Student: The target is ribosomal RNA small subunit methyltransferase A from Chthonomonadaceae.

Target sequence: MHPEDFQPTSLNVLRAWLREHRIHPSKRLGQNFLFDRNTLQRILLVADLRPEEPVLEIGAGFGALTQALAEQGARVTAIEVDSRLKPPLQAIASRYPTVRLVFADFLELDLDVLLDMAFGVGSIGSAVSNIPYSISTPLVERLLSHKNRFRQMILLVQEEFARRIVAKPGSKDYGSLSVFVQYHATAEIAGVVPRTVFFPQPEVHSAILKIVPVSPSTQPVENERRFFSIVHAAFGQRRKTLLKALLAAASQIGLPNDRARVAAWLSAAKIAPERRGETLSLEEFARLANTPPEPLNSPEAL

Starting minibinder: MEEELEKLLKESRKILDKIQKKASEYIEKYLKSKGDSEKSDFYAAMILVYFRLFDIVYEDYKEKVKKIIEKYKKQ

This is the structural model for those sequences.
Amino acid sequence: MHPEDFQPTSLNVLRAWLREHRIHPSKRLGQNFLFDRNTLQRILLVADLRPEEPVLEIGAGFGALTQALAEQGARVTAIEVDSRLKPPLQAIASRYPTVRLVFADFLELDLDVLLDMAFGVGSIGSAVSNIPYSISTPLVERLLSHKNRFRQMILLVQEEFARRIVAKPGSKDYGSLSVFVQYHATAEIAGVVPRTVFFPQPEVHSAILKIVPVSPSTQPVENERRFFSIVHAAFGQRRKTLLKALLAAASQIGLPNDRARVAAWLSAAKIAPERRGETLSLEEFARLANTPPEPLNSPEAL
Amino acid sequence: MEEELEKLLKESRKILDKIQKKASEYIEKYLKSKGDSEKSDFYAAMILVYFRLFDIVYEDYKEKVKKIIEKYKKQ
């Protein structure tokens, strides 16, 4: 197929190209190629990109989203691990001078180097991606570790993963990932996407997840290490009361292994000790972290 | 005007493709240089150089497009 004629939003073109090049979509790489123009337009609407906005695209695939971003005038750095996809992606890049290609595993790249390449040194951009489902958690964690480099992250993910990210306290999807993301950002599901817009069709539905970083954070926390240690302890013992969960992790989070002191700490933070940790809001976790118990070095502890 | 813009795009595309190819070569070298921080730092710097060159060539292209359009607006 001639490069100028390549149309990544045509299922017939996609299937013909895979057949011609004898390429089978890889389950190990989580390849479900997005081709549907309506879905691409929904993603672009949610992203609301500025002219020439720098965009990092992780998992460019066959290039449908890459082309749609470029048509909006975005300056796209598109990352793809599968070198078999070089020809279709290079065809798109030859038509859109704003597209730059990186053939590498995103998780192997130094993110500081990558963001300097994609956005410019000290500059801010957007992540807009149909991401491989198998790397969703480490990908989101890496992006948020550099949250000051992003205006937003618009991610097409498994619906179940999106529900974990936006989950509310007490729900079955609420977990440490929910707290981690919601501490660093606001997150919302902007829409559900049917399986039929992908080739091959995935086993589950997808969602457009919008993550907008918040600096320094969504909750005032004096000691982030203590905050996340408490969160980790709480979710490590989901079925136990928060009192029992904190006691089980006492040495790891710098507490005396003393039920009375932990109970006094929870009382000082106005958290009933019989609560399960999975029911605590971010505000309640922050309040607990900001109301520390007496130091471990107290002579009474002996 | 259309012919002039098409010629400009083809010429700029050739330069951008060469820059992209060099950037890709240094990305491969960077990934292979794990465990040698001196080589990794050098390759990362070269990647940034070539991406900055890409941006410079692209900005030059945009300026030339503007000049061509302005030239024909006077008719």
């Amino acid at each position: 197929m001639h490069p100028e004629d390549f149309q990544p939003t045509s299922l017939n073109v996609l299937r013909a190209w895979l057949r011609e090049h004898r390429i089978h979509p890889s389950k190990r790489l989580g390849q479900n190629f997005l081709f549907d123009r309506n879905t691409l337009q929904r993603i672009l609407l949610v992203a609301d990109l500025r002219p020439e906005e720098p965009v990092l695209e992780i998992g460019a695939g066959f290039g449908a989203l890459t082309q749609a971003l470029a048509e909006q005038g975005a300056r796209v750095t598109a990352i793809e691990v599968d070198s078999r996809l070089k020809p279709p992606l290079q065809a798109i890049a030859s038509r859109y001078p704003t597209v730059r290609l990186v053939f590498a595993d995103f998780l192997e790249l130094d993110l500081d180097v990558l963001l300097d390449m994609a956005f410019g040194v000290g500059s801010i951009g957007s992540a807009v991606s149909n991401i491989p489902y198998s790397i969703s958690t480490p990908l989101v964690e890496r992006l948020l570790s550099h949250k000051n480099r992003f205006r937003q992250m618009i991610l097409l993910v498994q619906e179940e993963f999106a529900r974990r990210i936006v989950a509310k306290p007490g729900s079955k999807d609420y977990g440490s990932l929910s707290v981690f993301v919601q501490y660093h950002a606001t997150a919302e599901i902007a829409g559900v996407v049917p399986r039929t817009v992908f080739f091959p069709q995935p086993e589950v539905h997808s969602a457009i997840l919008k993550i907008v970083p918040v600096s320094p954070s969504t909750q005032p926390v004096e000691n982030e290490r203590r905050f996340f240690s408490i969160v980790h302890a709480a979710f490590g013992q989901r079925r136990k009361t928060l009192l029992k969960a904190l006691l089980a992790a006492a040495s790891q989070i710098g507490l005396p292994n003393d039920r009375a002191r932990v109970a006094a700490w929870l009382s000082a933070a106005k958290i009933a000790p019989e609560r399960r940790g999975e029911t605590l809001s971010l505000e309640e976790f922050a309040r607990l972290a900001n109301t520390p118990p007496e130091p471990l070095n107290s002579p009474e502890a002996l | 005007m259309e012919e002039e813009l098409e010629k400009l795009l083809k010429e700029s595309r050739k330069i951008l493709d060469k820059i992209q190819k060099k950037a890709s070569e240094y990305i491969e070298k960077y990934l292979k240089s794990k465990g040698d921080s001196e080589k990794s730092d050098f390759y990362a710097a070269m990647i940034l150089v070539y991406f900055r060159l890409f941006d410079i060539v692209y900005e030059d292209y945009k300026e030339k497009v503007k000049k061509i359009i302005e030239k024909y607006k006077k008719q």

Tutor: All structures and outcomes here are computed rather than measured, so binding is only a prediction, based on how a model scores the interface.

Student: The first trial makes I27M and L31H in the binder's first helix. What happens?

Tutor: The pair is inferior by the score to the reference, meaning the best design so far, and is dropped. I27 rests against target V102 and L31 against target L109, but the variant cannot be placed reliably. Polar histidine may suit that greasy patch poorly, though either mutation could be responsible.

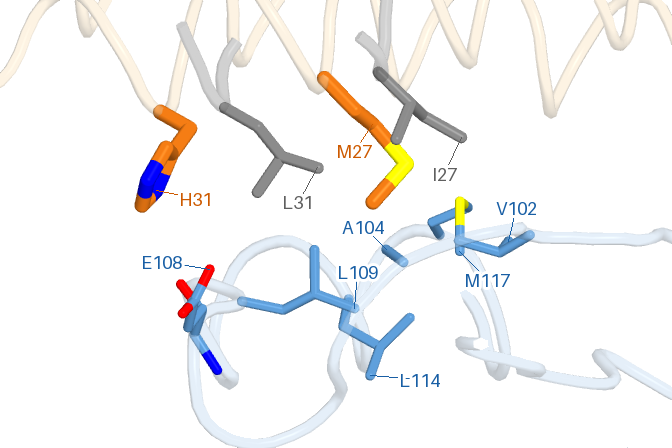
I27M and L31H near target V102 and L109, with old side chains gray, new ones orange and target residues blue. These views use one predicted model apiece and draw its polar contacts as dashes; the discussion ignores those that don't recur across predictions.

Student: What about K34E, in the binder's loop?

Tutor: It is predicted to destabilize the complex. K34 only grazes target E108, and the variant's position is uncertain. Putting one acid beside another plausibly causes repulsion.

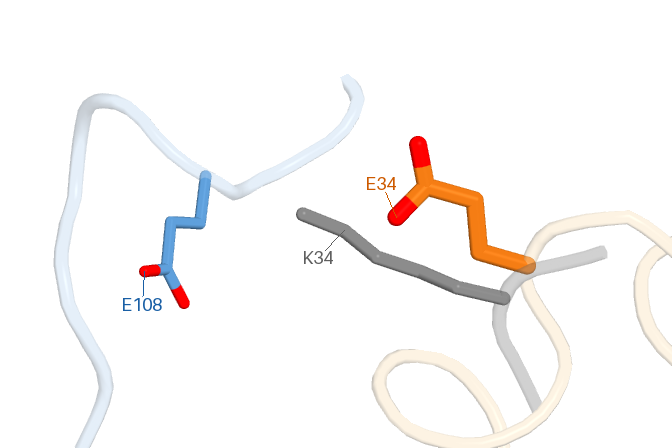
K34E beside target E108.

Student: And L48M with F51W, in the second helix?

Tutor: By the score, they are inferior. L48 lies against target D116 and M117, and F51 against R100 and M117. A longer chain and a larger ring might crowd their shared neighbor, but no dependable pose emerges to show it.

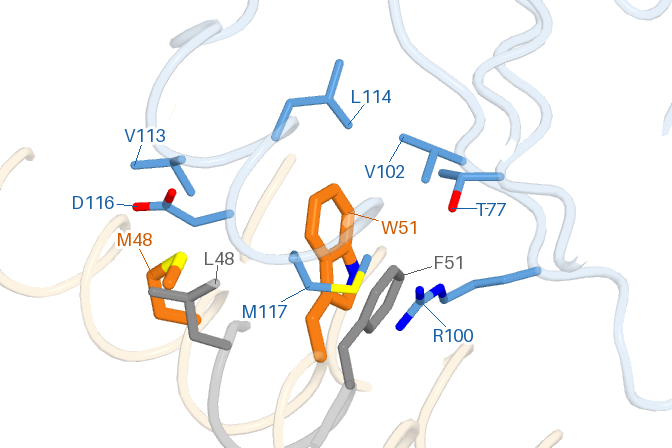
L48M and F51W near target R100, D116 and M117.

Student: How do L16P and A44I fare?

Tutor: The prediction is a less stable complex. L16 touches target P97 and A44 touches V113, while the variant has no convincing placement. Proline disrupts helices and isoleucine needs more room than alanine, so both are suspects.

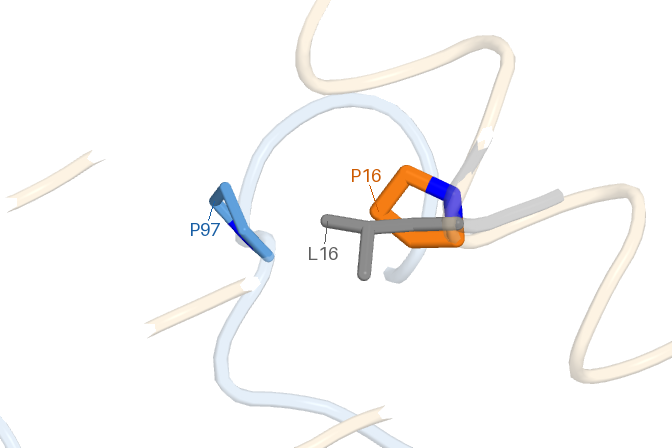
L16P near target P97, with the variant laid onto the earlier design's pose.

Student: What does L31Y do alone?

Tutor: It is inferior by the score, so the starting design remains the reference. Leucine's contact with target L109 gives way to an uncertain binding arrangement. Perhaps this spot accommodates rings poorly, which would also fit histidine.

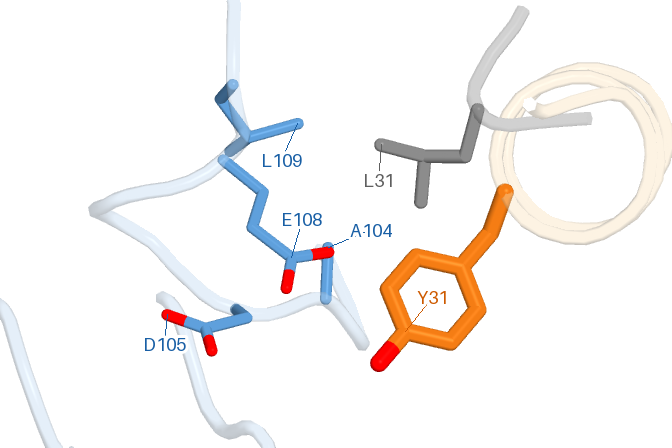
L31Y near target E108 and L109.

Student: Next come L48I and E59D, both in the second helix.

Tutor: Together they are predicted to stabilize the complex, and become the reference. I48 keeps target D116 but leaves M117. D59 retains the salt bridge to target R75 without sitting close to the acidic E52, which may ease repulsion. That would have to outweigh binder L31 leaving L109 and binder K62 approaching the positive R75. Neither mutation can be credited separately.

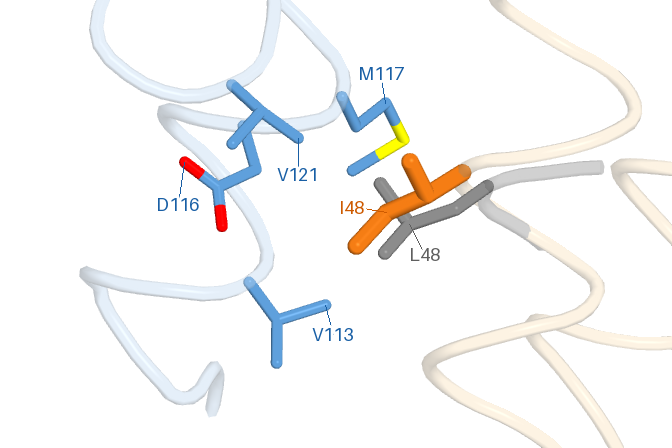
L48I near target V113, D116 and M117.

Student: What follows from R13Q with D59K?

Tutor: The variant is far inferior by the score. In the reference, R13 touches target S94 and hydrogen-bonds to the backbone of A93, while D59 pairs with R75. No trustworthy pose remains. Lysine facing that arginine may be repelled, although losing R13 could matter too.

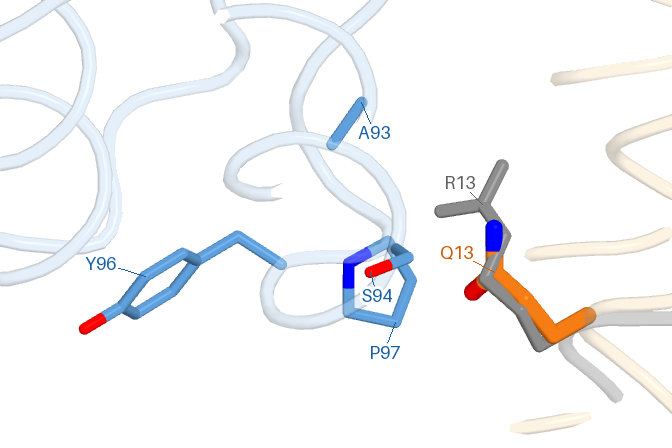
R13Q near target A93 and S94.

Student: And D59E with K62A?

Tutor: The score is essentially unchanged, and the reference stays. E59 only brushes target R75, and A62 hardly reaches target E52, so two salt bridges disappear. Removing the lysine also relieves its like-charge encounter with R75. Either the effects offset each other, or these bridges contribute little.

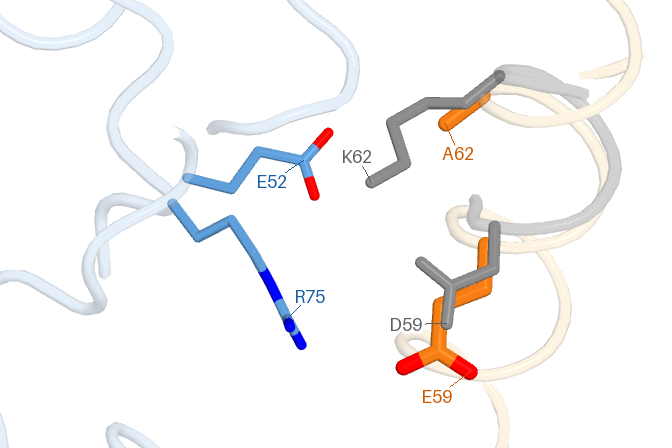
D59E and K62A near target E52 and R75.

Student: How about A44W and F51V?

Tutor: They are predicted to destabilize the complex greatly, leaving the binder's placement in doubt. Tryptophan adds bulk where alanine meets target V113, while valine removes the ring lying against R100 and M117. Crowding at one site and a hollow at the other are both plausible.

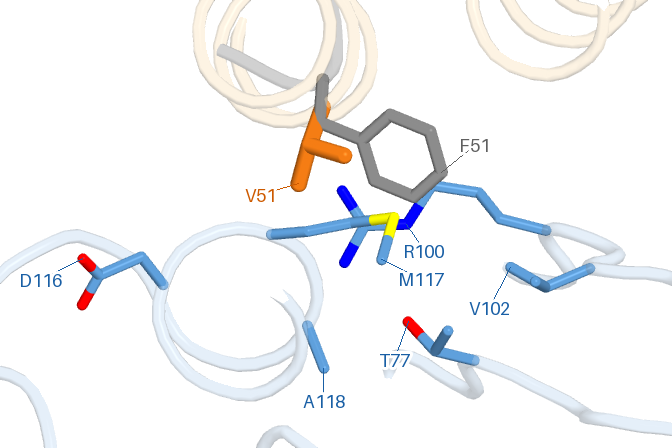
F51V near target R100 and M117, with the variant laid onto the earlier design's pose.

Student: What if F51W is the only mutation?

Tutor: It comes out inferior by the score. Tryptophan still covers target R100 and M117, and new contacts join binder L31 to A104 and binder R52 to the D116 backbone. However, binder L9 and L16 leave P97, and Q20 loses its hydrogen bond to the L101 backbone. The larger ring seems to displace the first helix.

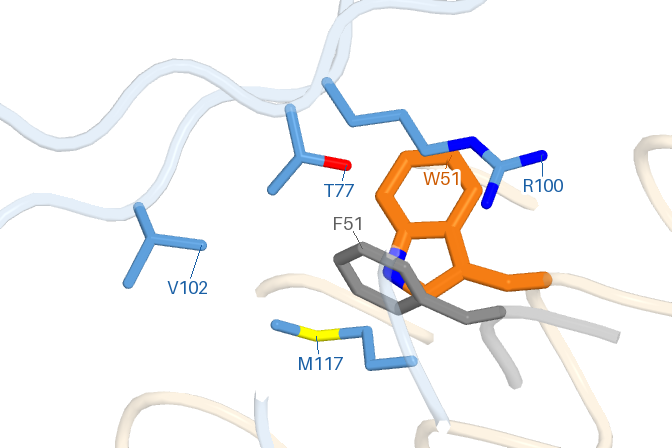
F51W near target R100 and M117.

Student: What do I47A and F54H do in the second helix?

Tutor: This pair is far superior by the score and becomes the reference. A47 nearly gives up target M117, while H54 lies against R100 as phenylalanine did. Binder I48 gains V113, and binder R52 reaches G120 and hydrogen-bonds to the D116 backbone, although some contacts with S94 and P97 vanish. Smaller side chains may let the helix settle better, but the contacts don't fully explain so large a gain, or assign it to one mutation.

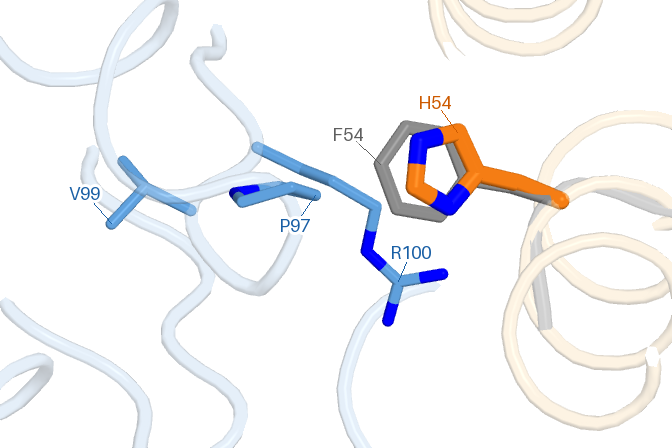
F54H near target P97 and R100.

Student: And F51Y with R52K?

Tutor: A large destabilization is predicted. Y51 still touches target R100 and M117 but loses a backbone hydrogen bond with R100. K52 makes no lasting contact, whereas arginine bonded to the backbones of D116 and M117. Binder Q20 and H54 also leave R100, and I48 leaves V113. Tyrosine's hydroxyl may be hard to accommodate, but this trial cannot separate the two.

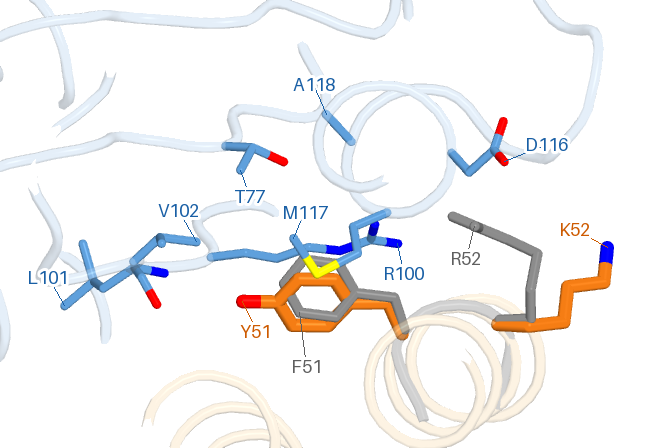
F51Y and R52K near target R100, D116 and M117.

Student: What happens with R13M, in the first helix?

Tutor: It is predicted to stabilize the complex and is carried into the reference. Arginine's hydrogen bond to the target S94 backbone is exchanged for methionine packing against S94, Y96 and P97, and binder L16 regains P97. A flexible nonpolar chain apparently suits those rings better than a charged one.

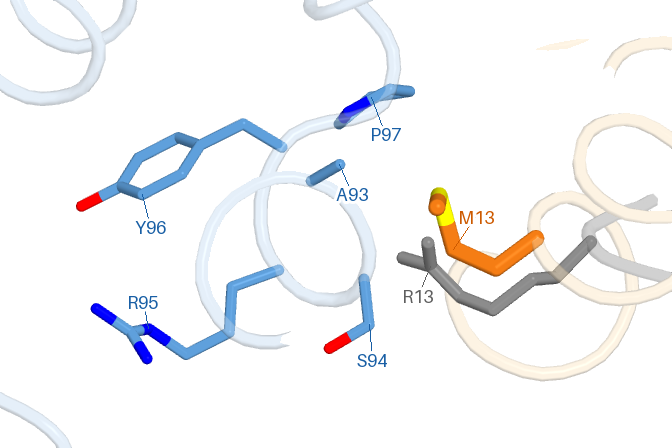
R13M near target S94, Y96 and P97.

Student: How does D55E with K62L compare?

Tutor: By the score, it is far inferior. D55 forms salt bridges with both target R75 and R100, whereas E55 scarcely touches them. L62 loses target E52. Binder Y30 gains V113, but L9 leaves P97, M13 leaves S94, and D59 nears the acidic E52. Since losing K62 was tolerated earlier, the longer acid is the likelier cause, though it isn't isolated.

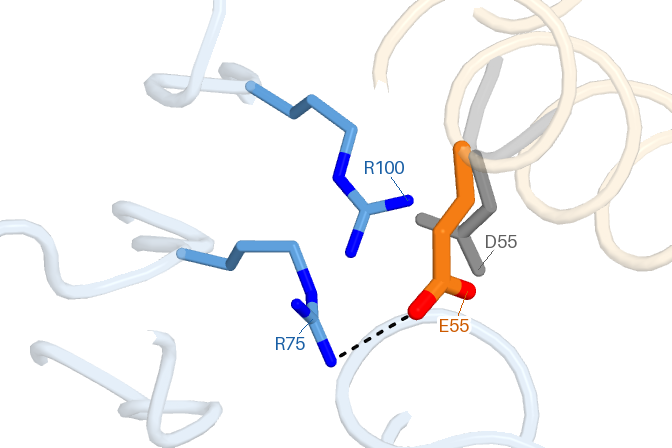
D55E near target R75 and R100.

Student: And M13K with D55N?

Tutor: These are predicted to destabilize the complex. K13 trades methionine's packing for a hydrogen bond to the target S94 backbone, and binder L9 and L16 leave P97. Neutral N55 hydrogen-bonds to R100 but cannot form either salt bridge. Both losses could contribute.

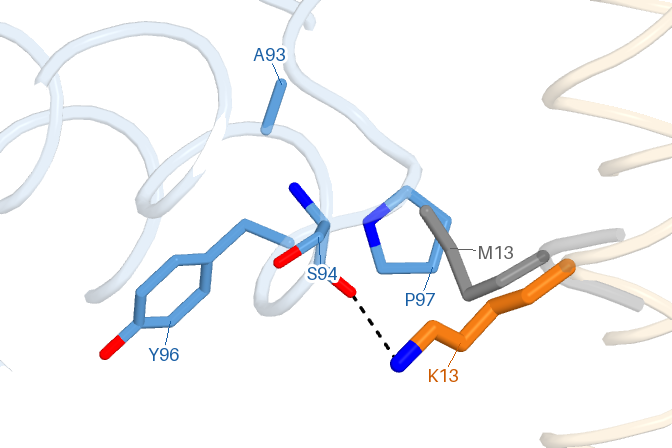
M13K near target S94, Y96 and P97.

Student: What about L9A and R52E?

Tutor: The result is inferior by the score. Neither new side chain holds a contact: position 9 loses target P97, and position 52 loses the D116 and M117 backbones. Binder L16 also leaves P97. Poorer coverage of that proline may be costly, as may an acid near D116.

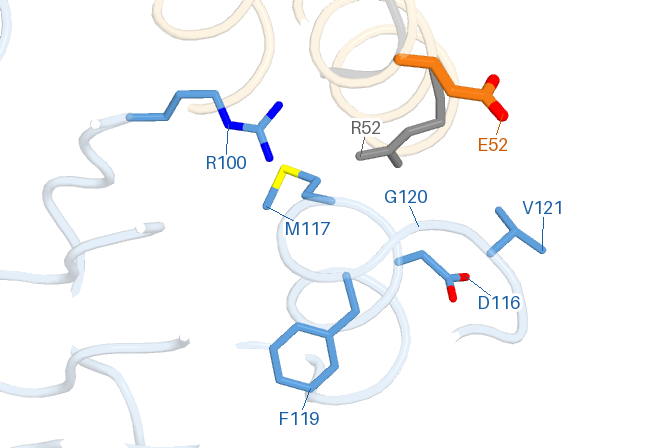
R52E near target R100, D116 and M117.

Student: And R52K by itself?

Tutor: It is about level by the score, so the reference stays. Lysine gives up the hydrogen bonds to the target D116 and M117 backbones, but also avoids arginine's closeness to the positive R100. Those bonds look dispensable, which points toward F51Y in the earlier pairing, although the reference then differed at position 13.

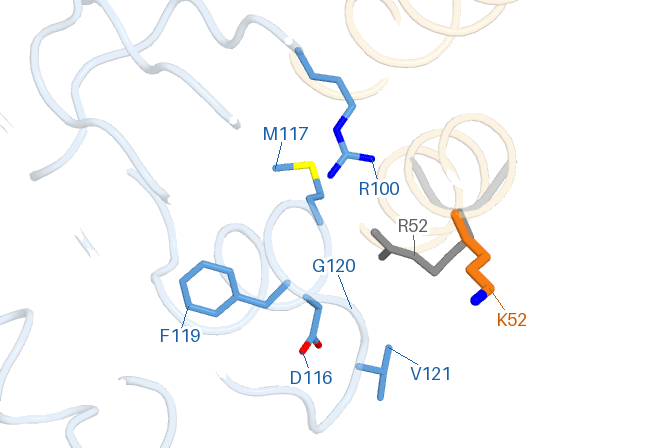
R52K near target R100, D116 and M117.

Student: Which design is best overall?

Tutor: The one carrying R13M, I47A, L48I, F54H and E59D. It is far superior to the start by the score, and its interface is predicted with confidence.

Final sequence: MEEELEKLLKESMKILDKIQKKASEYIEKYLKSKGDSEKSDFYAAMAIVYFRLHDIVYDDYKEKVKKIIEKYKKQ

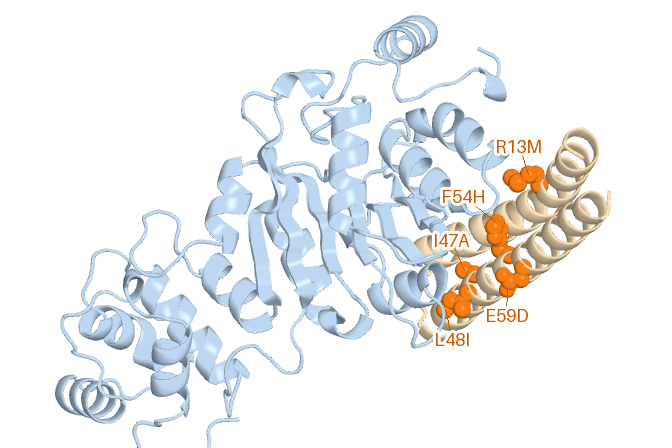
The final complex, with the target pale blue, the binder pale orange and side chains that differ from the start as orange spheres.

Student: So what does this target want from a binder?

Tutor: The predictions favor nonpolar packing around a well-placed acid. On the first helix, binder L9, M13 and L16 cover target P97, Q20 hydrogen-bonds to the L101 backbone, and I27, Y30 and L31 lie along V102 and L109. On the second, A44 and I48 meet V113, D116 and M117, F51 rests against R100 and M117, and Y58 touches P97 and T98. The short acid D55 bridges target R75 and R100. A47 with H54 is favored as a pair, as is I48 with D59, while binder R52 and K62 appear more replaceable.

The predictions argue against a charged residue at binder position 13, tyrosine at 31, glutamate at 34 and tryptophan at 51. More tentatively, because these come from paired mutations, they disfavor proline at 16, bulk at 44, valine or tyrosine at 51, a longer or neutral side chain at 55, and a positive charge at 59.